The target was an addiction module protein from Chloroflexota.

Target sequence: MDQWLEKFWGEVLSRDPQRILAAMDSLEDDQEREAIIAHLRRMATEEGWAEPQRISAESALTALGIDS

Starting nanobody, numbered sequentially along the chain: EVQLVESGGGLVQAGESLRLSCAASGSVRRILETGWYRQPPGKQREGVAAIMSRGTTFYAESVKGRFAISKANAKNTVYLQMNSLRPEDTAVYYCKVESLRQDYWGQGTQVTVSS

A model of the two together, with the target as the first chain:
Amino acid sequence: MDQWLEKFWGEVLSRDPQRILAAMDSLEDDQEREAIIAHLRRMATEEGWAEPQRISAESALTALGIDS
Amino acid sequence: EVQLVESGGGLVQAGESLRLSCAASGSVRRILETGWYRQPPGKQREGVAAIMSRGTTFYAESVKGRFAISKANAKNTVYLQMNSLRPEDTAVYYCKVESLRQDYWGQGTQVTVSS
């Protein structure tokens, strides 16, 4: 398991805007940022995700200034 | 170069079980999610189940309670256990690996459930 990605998800889904922003800033380029944002949008909108995961994804999108 | 190989599909009767496997032929770094999609005859491809790198799972409502996704990290393999199969589960099932930089798709395996 990729320990970096495990930690990265922990920060992005932390519901703490400073931790979220720092994690997103650690990404290498816009392509990586777009991949994470797309995944967060799926988590926020698809009914197959549990409610706590949906809320955490919404918190991350809000911190990034991105509304679906 | 990474290739995904699905196996475990076939023809079964309603109520029976199948276990699909998806094995990666190489290392994929920074996997966000691995999952299963299916395309029923004449319909759009739809998500079935997925597992994030942290172990969090997704299930489509139509399969919840019947299907279970799991992974064996040491073997680079993701499994879909499909129980209590129904004719409406008939589809080509595709494995997908999503990474930070690109998506990888398998070629698909046919699952046919007869009544």

All structures and binding effects described here came from computed models of the complex, and none was measured.

## Design 1: Ser53Phe and Arg54Gly

Both edits fell in the nanobody's CDR2, where Ser53 hydrogen-bonded to the target's Trp9 and Arg54 lay against its Glu6 and Trp9. The design was predicted to bind more weakly than its parent, the starting nanobody, and could not be placed reliably on the target. A bulky ring may have crowded the target's first helix, or glycine may have uncovered Trp9 and loosened the loop.

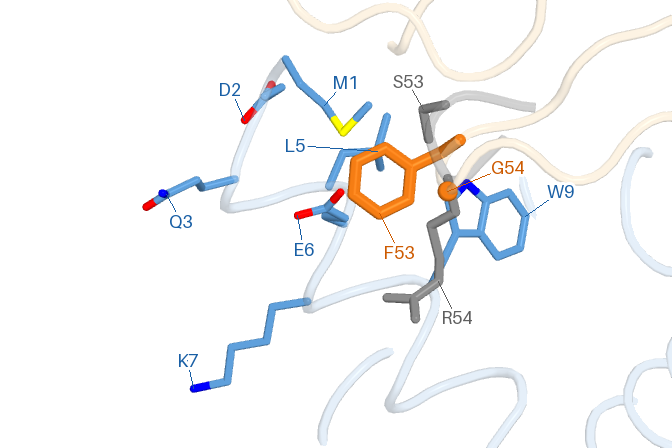
Ser53Phe and Arg54Gly overlaid on the parent's pose near target Leu5, Glu6 and Trp9, with old side chains gray, new ones orange and target residues blue. Here and below, any dashes link polar atoms that lie close in one sampled model; the text goes by what most predictions agree on, which may be fewer bonds.

## Design 2: Glu33Phe

In CDR1, Glu33 formed a hydrogen bond with the target's His39 and a salt bridge with its Arg42. Predicted binding was weaker with phenylalanine, and the complex was too uncertain to interpret. Phenylalanine can make neither interaction, so this polar patch probably needed the carboxylate.

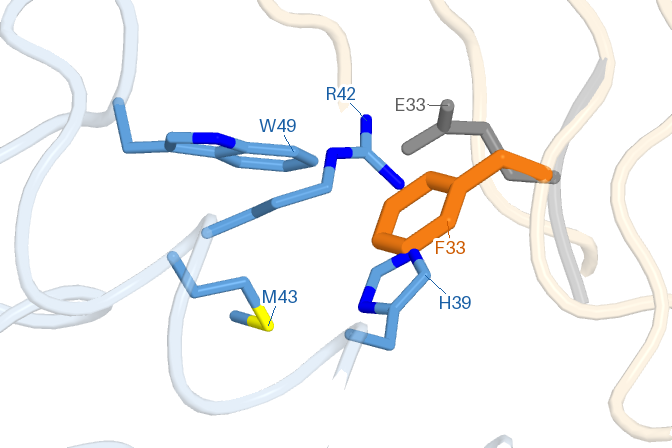
Glu33Phe overlaid on the parent's pose, with target His39, Arg42, Met43 and Trp49.

## Design 3: Arg54Leu and Phe58Trp

Arg54 rested on the target's Glu6 and Trp9, while Phe58, also in CDR2, lay against a target loop at Gly48 and Trp49. This design was predicted to bind about as tightly as the parent, which was retained. Both replacements kept those contacts, and Trp58 added a hydrogen bond to the backbone of target Glu47. Leucine plausibly stood in for the hydrocarbon stem of arginine, but the extra bond brought no evident net gain.

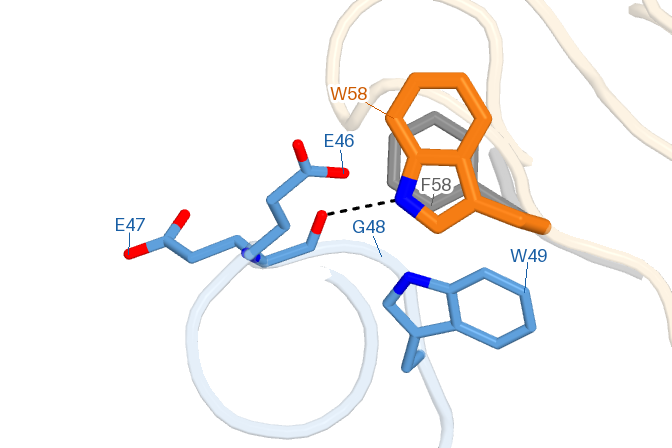
Phe58Trp beside target Glu46, Glu47, Gly48 and Trp49.

## Design 4: Phe58Gly and Leu100Asp

Phe58 covered the target's Gly48 and Trp49, and Leu100 in CDR3 nestled among its Trp4, Glu32 and Ile36. Replacing both gave weaker predicted binding and no dependable model of the complex. Either edit could have been responsible: glycine removed an aromatic surface, and aspartate brought a negative charge to a largely hydrophobic site beside Glu32.

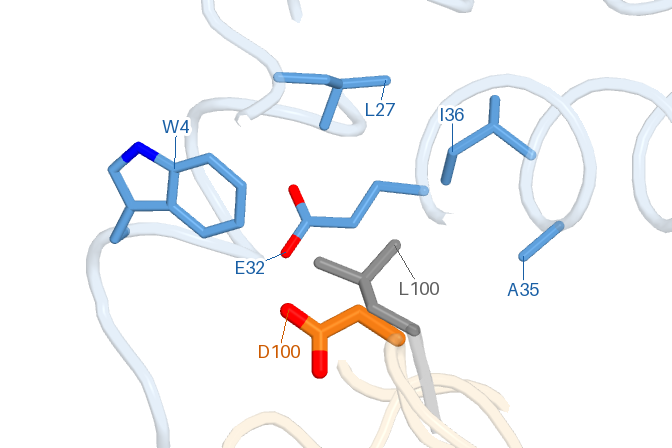
Leu100Asp overlaid on the parent's pose, among target Trp4, Glu32, Ala35 and Ile36.

## Design 5: Ser53Pro and Thr57Ala

Ser53 supplied a hydrogen bond to the target's Trp9, whereas Thr57 in CDR2 only grazed its Gly48 and Trp49. The pair was predicted to bind more weakly, with the nanobody's position left uncertain. Proline restricts the backbone, and alanine lacks threonine's strand-favoring branch, so the shape of CDR2 may have shifted. The two effects could not be separated.

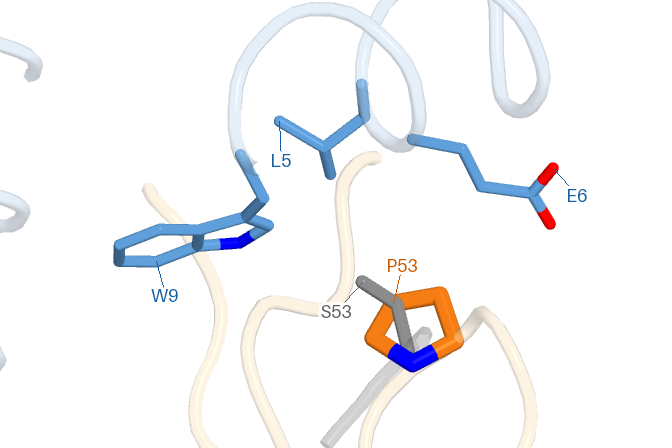
Ser53Pro near target Leu5, Glu6 and Trp9.

## Design 6: Met52Phe and Arg101Ser

Met52 in CDR2 sat among the target's Trp9, His39, Met43 and Trp49. Arg101 in CDR3 made salt bridges with the target's Glu28, Asp29 and Glu32 and hydrogen-bonded to its Gln31. The design was expected to bind more weakly, and no convincing arrangement emerged. Serine is too short and uncharged to bridge that acidic cluster, and a rigid ring may also have fitted poorly where flexible methionine had been.

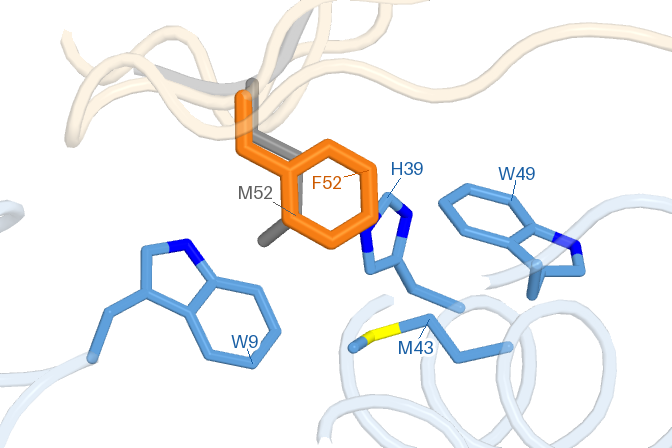
Met52Phe among target Trp9, His39, Met43 and Trp49.

## Design 7: Arg30Ser

Arg30 in CDR1 lay across the target's Trp4 and Leu5. With serine there, the nanobody was predicted to bind more weakly and its placement became doubtful. The likely loss was a side chain large enough to cover the start of this helix.

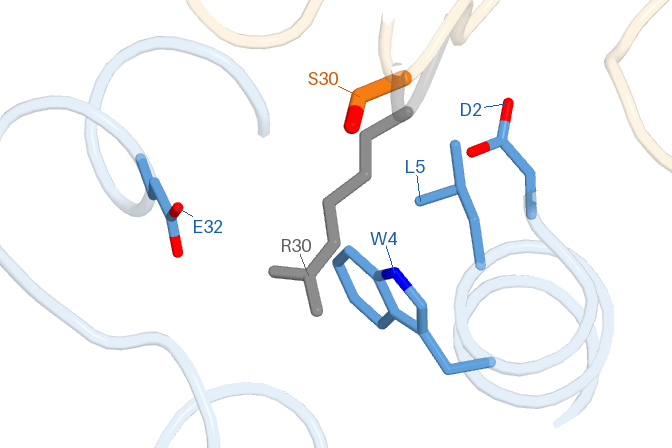
Arg30Ser near target Asp2, Trp4, Leu5 and Glu32.

## Design 8: Ser53Val and Arg101Ser

These edits replaced Ser53, hydrogen-bonded to the target's Trp9, and Arg101, paired with its Glu28, Asp29 and Glu32. Predicted binding weakened, and the model offered no trustworthy contacts. Arg101Ser was shared with design 6, which made the lost salt bridges the simplest explanation, although valine's effect remained unknown.

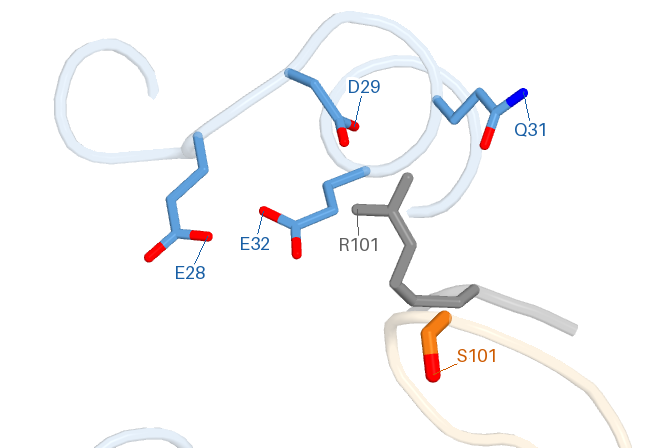
Arg101Ser facing target Glu28, Asp29, Gln31 and Glu32.

## Design 9: Leu32Ile

Leu32 in CDR1 touched the target's Leu5, Trp9 and Ile36. Its isomer was predicted to bind more tightly, and this design became the parent. Ile32 contacted the target's Leu5 and His39, while the nanobody's Tyr59 gained a backbone-to-backbone hydrogen bond with target Gly48. Moving the branch closer to the backbone preserved hydrophobicity and may have let the whole nanobody settle differently.

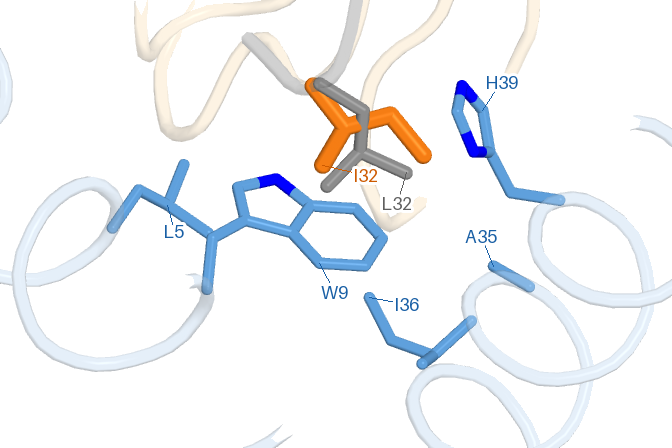
Leu32Ile among target Leu5, Trp9, Ile36 and His39.

## Design 10: Ile31Val and Thr56Ile

Ile31 in CDR1 only brushed the target's Leu5, while Thr56 in CDR2 leaned on its Trp49 and Gln53. Together the edits were predicted to bind much more tightly, and both were carried forward with Ile32.

Val31 remained peripheral, and Ile56 kept threonine's partners. The nanobody's Arg54 reached target Gly10, although Ser53 lost its hydrogen bond and Ile32 left target Leu5. Exchanging a hydroxyl for hydrocarbon beside Trp49 was a plausible source of the gain, but neither edit was tried alone.

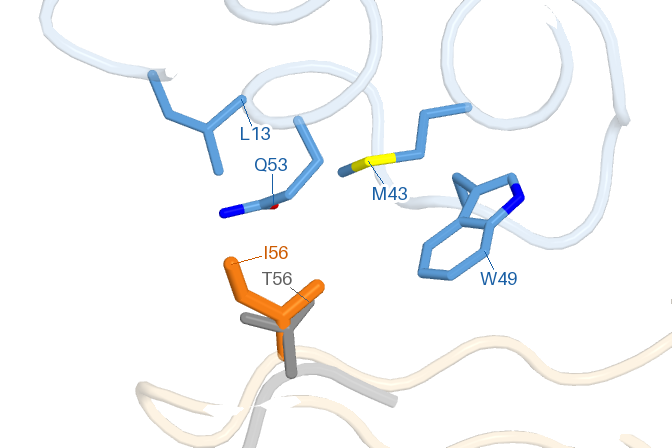
Thr56Ile near target Leu13, Met43, Trp49 and Gln53.

## Design 11: Ile32Glu and Arg101Leu

In the new parent, Ile32 lay against the target's Trp9 and His39, and Arg101 still engaged its acidic cluster. The design was predicted to bind far more weakly and lacked a credible binding geometry. Glutamate probably paid a penalty for burying charge, while leucine, like serine before it, could not form Arg101's salt bridges.

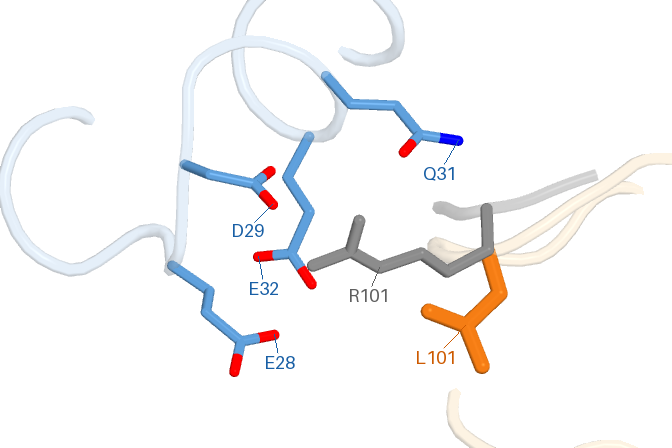
Arg101Leu overlaid on the parent's pose, facing target Glu28, Asp29, Gln31 and Glu32.

## Design 12: Ser53Pro and Phe58Trp

Ser53 now rested against the target's Glu6, and Phe58 against its Gly48 and Trp49. Predicted binding was essentially unchanged, so the parent stayed.

Pro53 touched target Leu5, Glu6 and Trp9, and Trp58 again bonded to the backbone of target Glu47. However, the nanobody's Tyr59 lost its backbone bond and Leu100 left target Trp4, so gains and losses may have canceled. Proline was thus tolerated in this setting, a caution against blaming it alone for design 5.

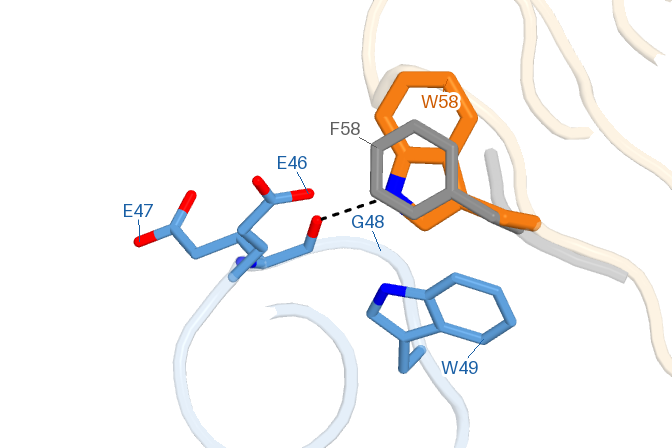
Phe58Trp against the target loop from Glu46 to Trp49.

## Design 13: Arg30His and Ser53Ile

Arg30 touched the target's Trp4 and formed a salt bridge with its Glu32, while Ser53 contacted its Glu6. Much tighter binding was predicted for this design, which became the parent.

His30 gave up the salt bridge but stayed on Trp4, and hydrogen-bonded to target Asp2 through both backbone and side chain. Ile53 spread across target Leu5, Glu6 and Trp9. In CDR3, Glu98 gained packing and a hydrogen bond with target His39. Histidine apparently offered the coverage that Ser30 had lacked, and isoleucine suited the helix's hydrophobic face, though their separate contributions were unresolved.

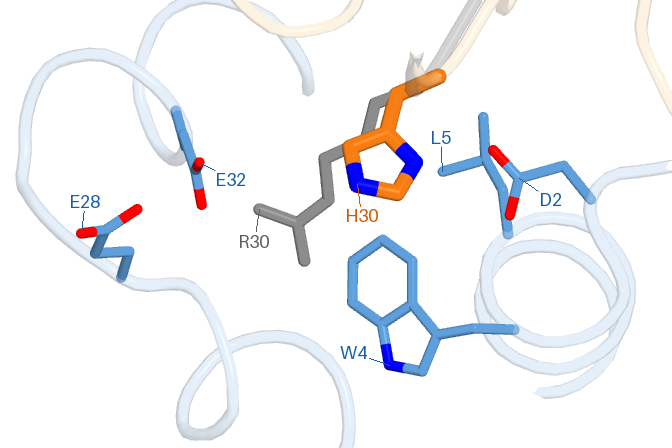
Arg30His near target Asp2, Trp4, Leu5 and Glu32.

## Design 14: Arg54Tyr

Arg54 hydrogen-bonded to the backbone of the target's Glu6 and lay over its Trp9 and Gly10. The tyrosine design was predicted to bind more weakly than the parent. Tyr54 preserved those contacts, so they did not explain the drop. Elsewhere, the nanobody's Ile53 left target Leu5 and Glu98 lost its bond to target His39. The stiff ring may have displaced the nanobody enough to outweigh gains such as relieving a like-charge approach between its Lys96 and target Arg42.

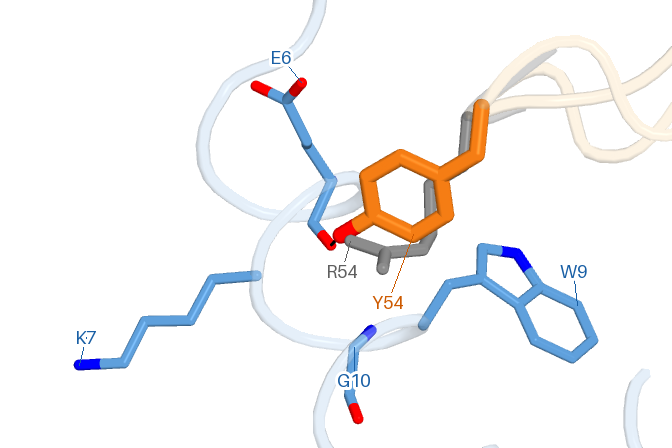
Arg54Tyr beside target Glu6, Lys7, Trp9 and Gly10.

## Design 15: Leu100Trp

Leu100 occupied the space between the target's Trp4, Glu32 and Ile36. With tryptophan, predicted binding became much weaker and no well-defined complex was found. Both residues are hydrophobic, so the indole was probably too large for the site.

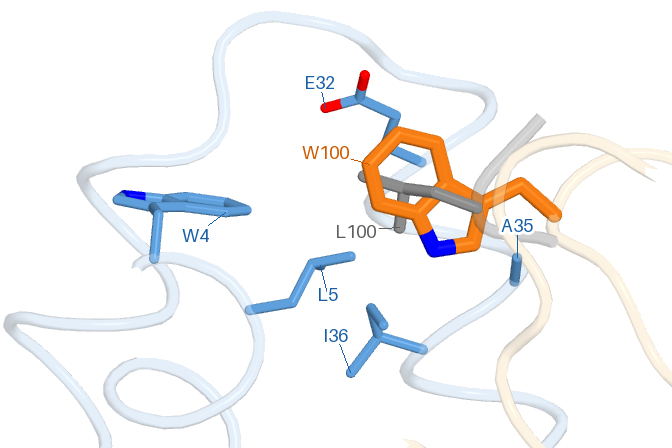
Leu100Trp among target Trp4, Leu5, Glu32, Ala35 and Ile36.

## Design 16: Arg54Ser

This edit shortened Arg54, which reached the target's Glu6 backbone, Trp9 and Gly10. The nanobody was predicted to bind far more weakly. Ser54 scarcely reached Trp9, neighboring Ile53 lost target Glu6 and Trp9, and Glu98 lost its bond to target His39. Position 54 seemed to need enough bulk to cover the helix, consistent with the tolerance of leucine in design 3 and the milder setback with tyrosine.

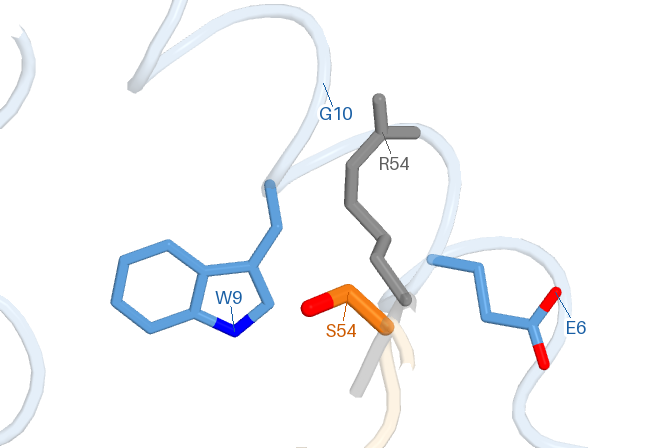
Arg54Ser beside target Glu6, Trp9 and Gly10.

## Design 17: Ile53Lys and Thr57Met

Ile53 covered the target's Leu5, Glu6 and Trp9, and Thr57 skimmed its Gly48 and Trp49. The combination was predicted to bind much more weakly. Lys53 kept isoleucine's partners and reached target Asp2, but formed no salt bridge, while Met57 stayed marginal. The nanobody's Ile32 traded target Trp9 for Ile36, and Glu98 again lost its His39 bond. An unpaired charge near hydrophobic surface may have been costly, as may the loss of threonine's support for the strand.

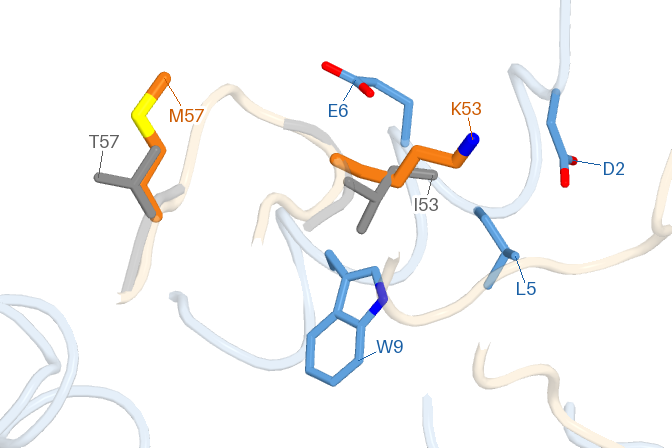
Ile53Lys and Thr57Met, with target Asp2, Leu5, Glu6 and Trp9.

## Design 18: Ile53Tyr and Thr57Asp

Ile53, on the target's Leu5, Glu6 and Trp9, was replaced along with Thr57, at the fringe of its Gly48 and Trp49. Binding was expected to be far weaker, and the parent was kept. Tyr53 contacted target Leu13 in place of Leu5, and Asp57 made little contact. The nanobody's Arg54 came away from target Trp9 and Gly10, and Glu98's bond to His39 disappeared. The ring may have pushed its neighbor off the helix, although aspartate could also have disturbed CDR2.

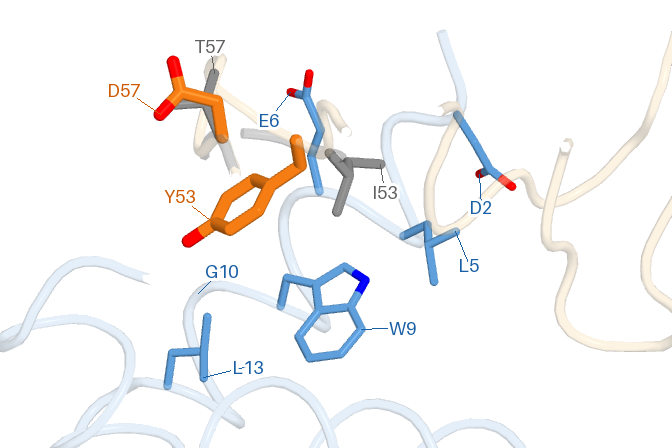
Ile53Tyr and Thr57Asp, with target Leu5, Glu6, Trp9, Gly10 and Leu13.

## The best design and what the predictions favored

Design 13 was the best overall, carrying Arg30His, Ile31Val, Leu32Ile, Ser53Ile and Thr56Ile. It was predicted to bind much more tightly than the starting nanobody, with a confidently modeled interface.

Its sequence: EVQLVESGGGLVQAGESLRLSCAASGSVRHVIETGWYRQPPGKQREGVAAIMIRGITFYAESVKGRFAISKANAKNTVYLQMNSLRPEDTAVYYCKVESLRQDYWGQGTQVTVSS

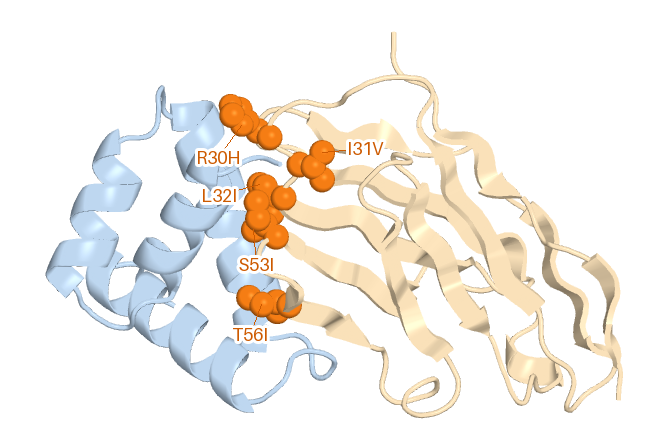
The final complex, with the target pale blue, the nanobody pale orange and side chains that differ from the start as orange spheres.

The predictions favored medium-sized hydrophobic side chains around the target's Trp4, Leu5, Trp9 and Trp49, supplied by the nanobody's Ile32, Met52, Ile53, Ile56 and Leu100. Position 58 accepted phenylalanine or tryptophan against the target's Gly48 and Trp49, next to Tyr59's backbone bond. Position 30 did best with histidine, covering target Trp4 and bonding to Asp2, and no replacement improved on the long, flexible Arg54.

They also favored matched charges: the nanobody's Glu33 and Glu98 against the target's Arg42 and His39, and Arg101 against its Glu28, Asp29 and Glu32.

The clearest things to avoid, each shown by a single edit, were serine at 30 or 54, phenylalanine at 33, tyrosine at 54 and tryptophan at 100. Paired edits gave less certain warnings against replacing Arg101 or Thr57, stripping the ring from 58, placing large rings at 52 or 53, and introducing charge at the hydrophobic positions 32, 53 and 100.